A binder for this site has to handle a mixed surface, where exposed aliphatic and aromatic side chains sit among lysines, amides and acids on helices and neighboring loops. Covering the greasy parts without stranding the polar ones is the chemical problem. The target was a RusA family crossover junction endodeoxyribonuclease from Lactobacillaceae, possibly one domain of it, and the binder was a nanobody. All structures and binding effects here were computed, and none was measured.

Target sequence: MKLAFDIEPVQQARPRATRLGKSIRLYDPIDVKNFKLQLKYLAKAKRIKPFDDSIEVSLKFYRKVQASVSHVEHDRRVSGIHRPVVKPDVDNYVKATLDALNGIIWKDDAQIVTLHASKYYSDHPRIEMEVEVLK

Starting nanobody: EVQLAESGGGLVEPGGSLRLSCAASGRTISILAMGWGRQAPGKQRELVATIVPDGLTDYVDSVKGRFTISRDNAKNTVYLQMNSLKPEDTAVYYCNAQPLGRVSFEDRSWGQGTQVTVSS

Numbering runs sequentially along each chain, with no antibody scheme. Each step was compared with the baseline, the best design up to that point.

The first step combined L56I and D107N. In CDR2, Leu56 had rested against the target's Lys40 and Tyr41, while Asp107 in CDR3 sat near the like-charged target Glu8. The modelled interaction lost strength against the baseline. Ile56 moved to target Leu37 and the pose shifted, trading three backbone hydrogen bonds in CDR3 for other polar contacts. That rearrangement may have outweighed any relief of charge repulsion.

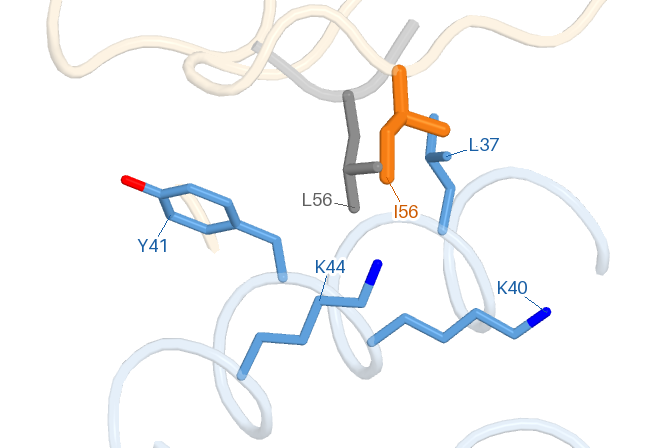
L56I beside target Leu37, Lys40, Tyr41 and Lys44, with the old side chain gray, the new one orange and target residues blue. In every panel, a dashed line is a polar contact in that particular model; the discussion ignores those that don't recur across predictions.

Next came L100Y and R102S in CDR3. Leu100 had lain against target Gln38 and Tyr41, and the Arg102 backbone had hydrogen-bonded to that same glutamine. The prediction was strongly unfavorable. No reliable pose emerged, so neither substitution could be singled out.

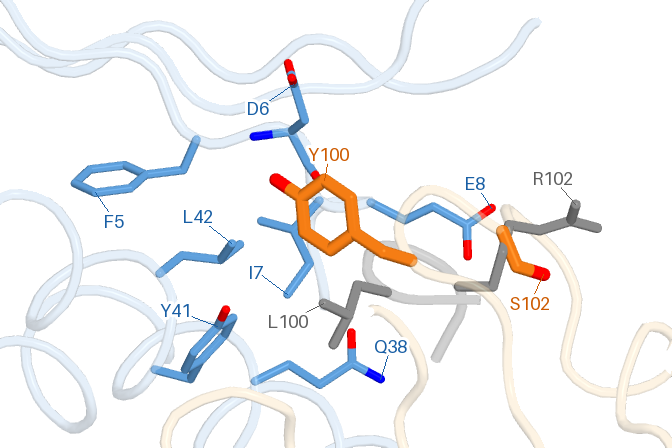
L100Y and R102S laid onto the earlier pose, near target Glu8, Gln38 and Tyr41.

L56W and F105Y enlarged the leucine beside target Lys40 and Tyr41, and added a hydroxyl to a residue whose backbone bonded to target Asp31. This binder was expected to bind less tightly. Trp56 reached target Leu37, Lys40 and Lys44 but left Tyr41, and Tyr105 only grazed Asp31. The binder's Val52 and Val103 also lost contacts, suggesting that the added bulk disturbed the fit.

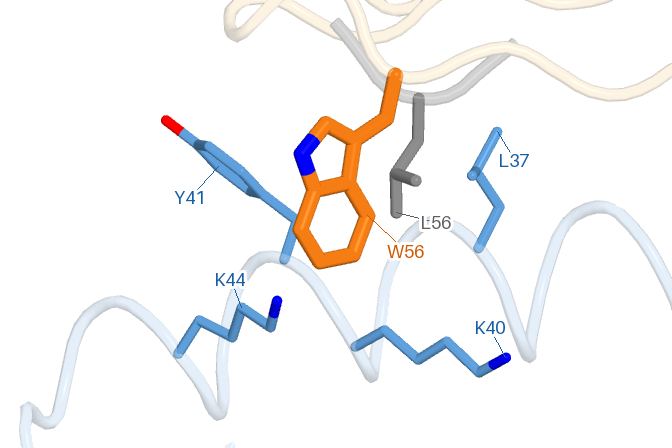
L56W with target Leu37, Lys40, Tyr41 and Lys44.

T57I and Q98H changed a threonine that skimmed target Leu37 and a glutamine hydrogen-bonded to target Asn34. In the calculation they greatly destabilized the complex, leaving no dependable pose. Histidine may have been unable to match glutamine's reach and bonding geometry, though it was never tested alone.

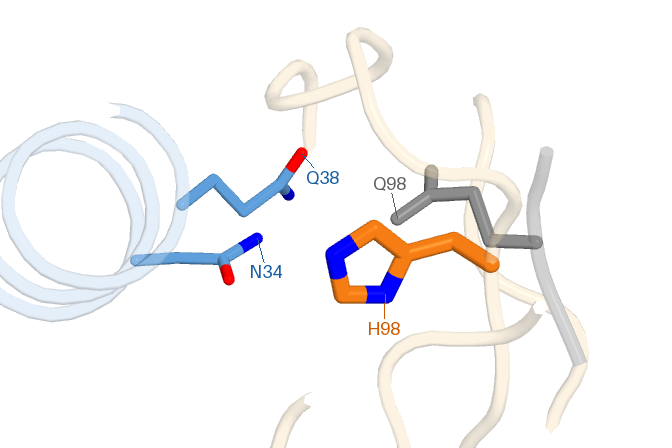
Q98H with target Asn34 and Gln38.

G101H was paired with F105M. The Gly101 backbone had bonded to the backbone of target Glu8 and to target Gln38, and that of Phe105 to target Asp31. Predicted affinity went down sharply, and the binder could not be placed with confidence. Glycine allows close approaches and unusual backbone angles, either of which a side chain might have prevented.

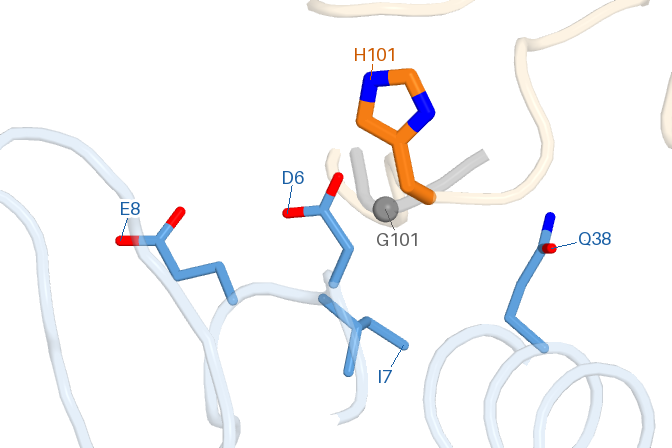
G101H with target Asp6, Ile7, Glu8 and Gln38.

G101Y and R102Q altered both residues whose backbones held target Gln38, including the glycine paired with target Glu8. If they were adopted, the prediction said, the target would be held far more weakly. Again no pose was trustworthy. This fitted a need for glycine at binder position 101, although both replacements came with a second substitution.

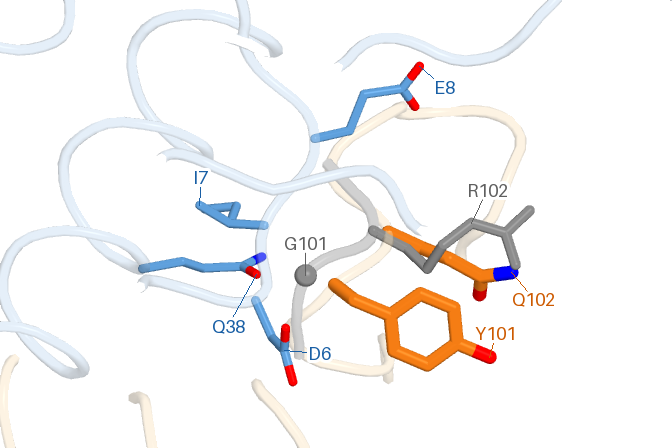
G101Y and R102Q with target Asp6, Ile7, Glu8 and Gln38.

I31T and T57A involved Ile31 in CDR1, which had no lasting target contact, and Thr57, at the fringe of target Leu37. The computed interaction gained strength, and both substitutions entered the baseline. Thr31 still made no steady contact and Ala57 still only brushed the leucine, so the contacts did not explain the gain.

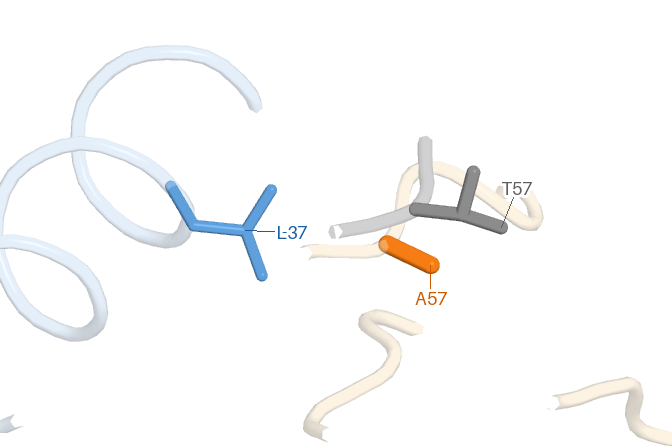
T57A beside target Leu37.

T50F and V52N followed in CDR2. Both old residues had touched target Leu37, with Val52 also covering target Gln38 and Tyr41. The pair was predicted to be unfavorable. Yet Phe50 spread across target Ile30, Lys33, Asn34 and Leu37, and Asn52 hydrogen-bonded to the Leu37 backbone while giving up Gln38. Burying an amide in place of valine may have cost more than the new contacts repaid.

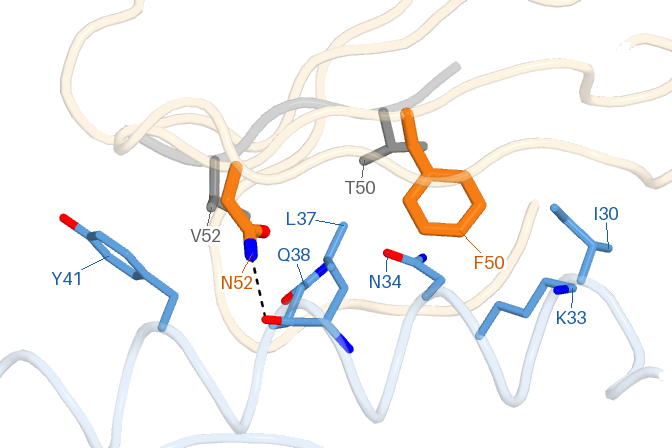
T50F and V52N with target Ile30, Lys33, Asn34, Leu37, Gln38 and Tyr41.

V52Y and V103I enlarged two valines, the first seated on target Leu37, Gln38 and Tyr41, the second on target Ile7, Val10 and Phe35. The variant was expected to bind much less tightly. Ile103 touched more of the target, but Tyr52 lost Tyr41, and the binder's Thr50 and Leu56 came off Leu37. The salt bridge to target Lys33 passed from binder Asp61 to Asp58. Extra volume at either site could have unseated CDR2.

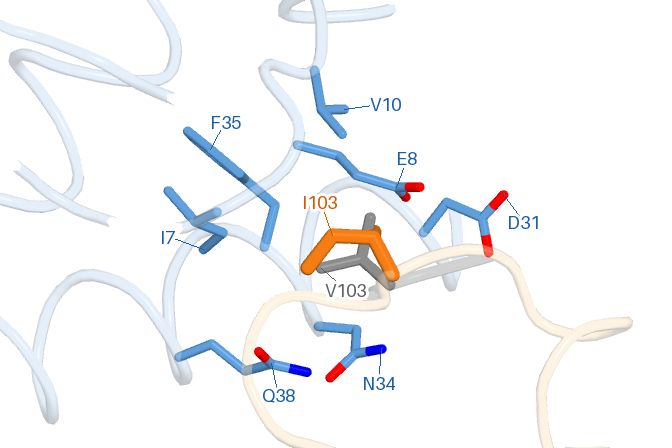
V103I among target Ile7, Glu8, Val10, Asp31, Asn34, Phe35 and Gln38.

L56V and L100P replaced Leu56, by then against target Leu37 and Lys40, and Leu100, against target Gln38 and Tyr41. They severely destabilized the modelled complex, and no convincing pose remained. Valine has less reach, and proline removes a backbone NH and might have distorted the loop just before the binder's Gly101.

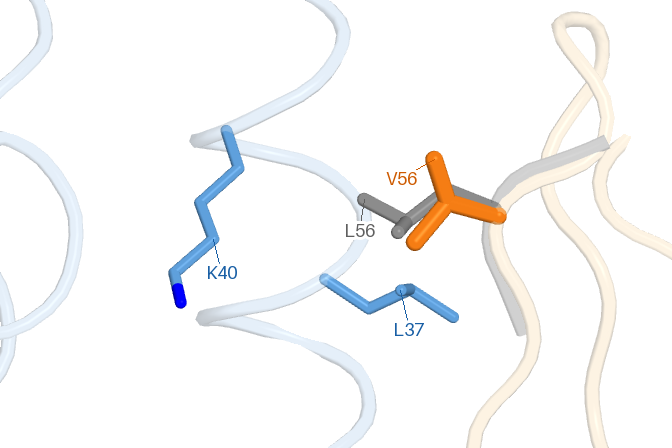
L56V laid onto the earlier pose, with target Leu37 and Lys40.

V52P and D54P changed the residues flanking the binder's Pro53, both of which had leaned on target Tyr41. Predicted affinity fell steeply, with no reliable placement of the binder. Three consecutive prolines plausibly forced CDR2 out of the shape that met the tyrosine ring.

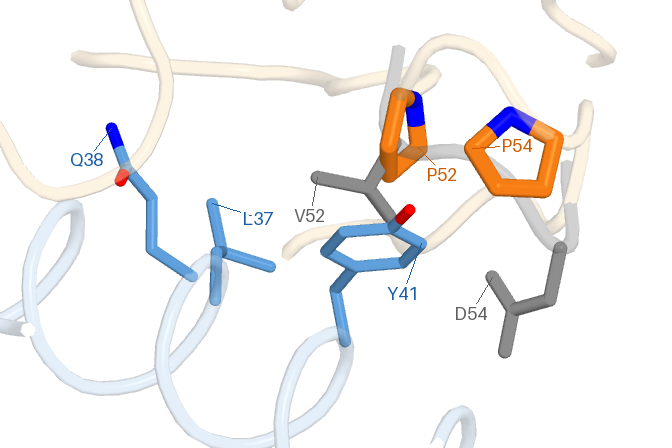
V52P and D54P with target Leu37, Gln38 and Tyr41.

A33G came with L56M. Ala33 in CDR1 had made only glancing contact with target Gln38, and Leu56 lay on target Leu37 and Lys40. With these adopted, the target was predicted to be held more tightly, and both joined the baseline. Gly33 had no steady contact, while Met56 lay along target Lys40, Tyr41 and Lys44. The binder's Thr50 left target Leu37 to hydrogen-bond with Asn34, and its Asp58 regained the salt bridge to target Lys33. Flexible, unbranched methionine probably suited the lysine stems and the aromatic ring, but room freed by Gly33 may have mattered too.

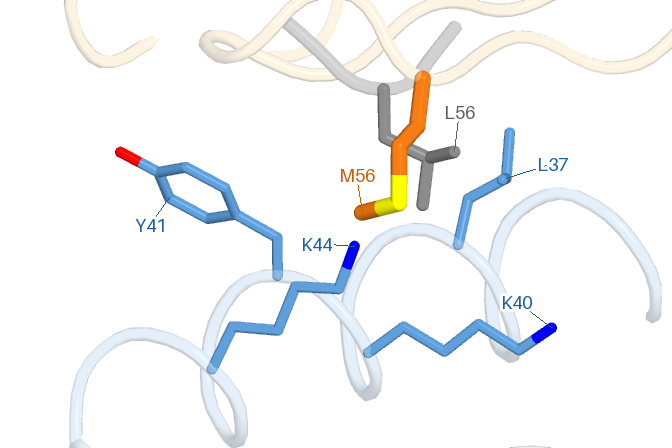
L56M with target Leu37, Lys40, Tyr41 and Lys44.

V52I and R102V changed the valine on target Leu37, Gln38 and Tyr41, and the arginine whose backbone bonded to that glutamine. The modelled interaction lost a great deal of strength against the baseline. Val102 kept the backbone bond, but Ile52 lost Gln38, and Met56 slid from target Lys40, Tyr41 and Lys44 onto Leu37. One extra carbon may have crowded CDR2, although losing the arginine could also have contributed.

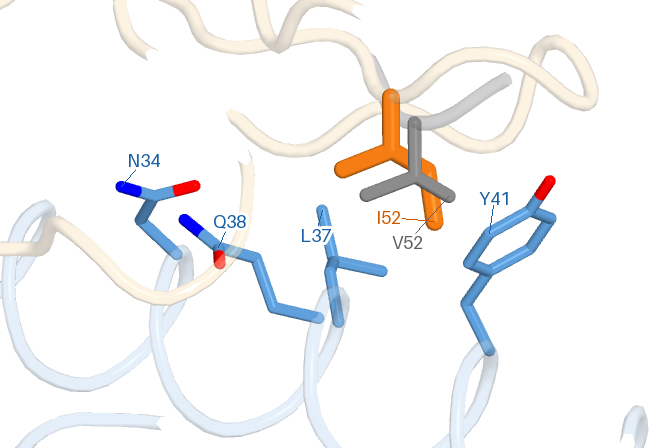
V52I with target Asn34, Leu37, Gln38 and Tyr41.

V103F and R108H replaced a valine nestled against target Ile7 and Phe35, and an arginine salt-bridged to target Asp31. The computed effect was highly unfavorable. Phe103 merely grazed target Glu8, His108 had no stable partner, and the shifted pose lost polar links to target Lys33 and Gln38. The ring was possibly too large for the valine's niche, and mostly neutral histidine is a poor stand-in for arginine.

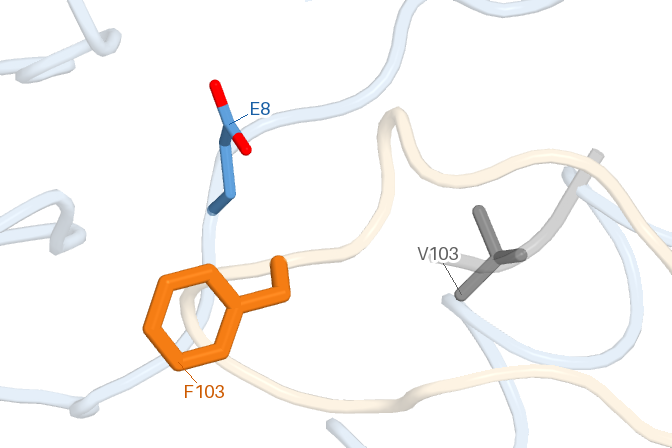
V103F near target Glu8, with the old binder laid onto the new pose.

V52S and V103I put a small polar residue where valine had met target Leu37, Gln38 and Tyr41, and lengthened the valine on target Ile7 and Phe35. Binding was expected to be far weaker, and no pose could be trusted. Serine may have offered too little nonpolar surface, but both variants containing Ile103 fared badly, so the cause remained open.

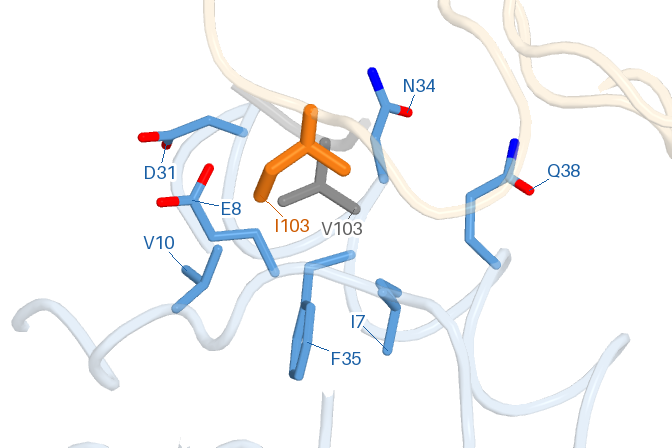
V103I with target Ile7, Val10, Phe35 and nearby residues.

The best design overall carried I31T, A33G, L56M and T57A. It had a confidently modelled interface and was predicted to bind far better than the start.

Final nanobody: EVQLAESGGGLVEPGGSLRLSCAASGRTISTLGMGWGRQAPGKQRELVATIVPDGMADYVDSVKGRFTISRDNAKNTVYLQMNSLKPEDTAVYYCNAQPLGRVSFEDRSWGQGTQVTVSS

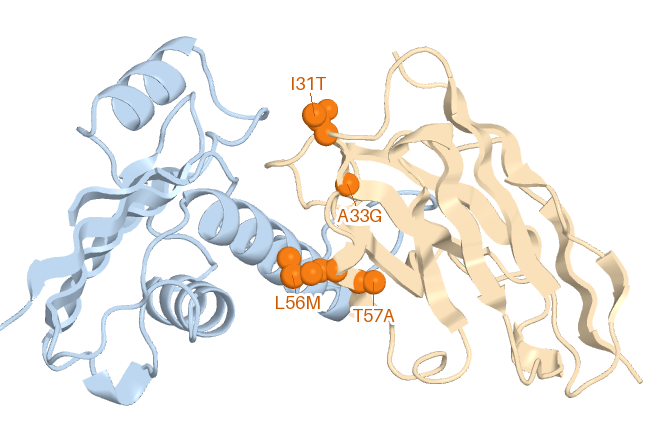
The whole final complex, with the target pale blue, the binder pale orange and side chains that differ from the start as orange spheres.

The predictions favored a binder that covered the target's Leu37, Gln38 and Tyr41 with modestly sized nonpolar side chains: valine at 52 and leucine at 100, with a flexible methionine at 56 extending toward target Lys40 and Lys44. In CDR3 they favored keeping Gly101 for backbone pairing with target Glu8, Val103 against target Ile7 and Phe35, and the Gln98 amide bonded to target Asn34 and Gln38. Around this core, the binder's Thr50 bonded to target Asn34, its Asp58 and Asp61 paired with target Lys33, and its Arg108 with target Asp31.

Both predicted gains included smaller side chains at binder positions with little or no contact (31, 33 and 57). Every variant that replaced the binder's Val52, Gln98, Leu100, Gly101, Arg102, Val103 or Phe105 did worse, as did every one that introduced an aromatic ring or a proline at the interface. Since substitutions always came in pairs, these preferences were inferred, but the predictions consistently favored preserving the close fit of the core over adding bulk to it.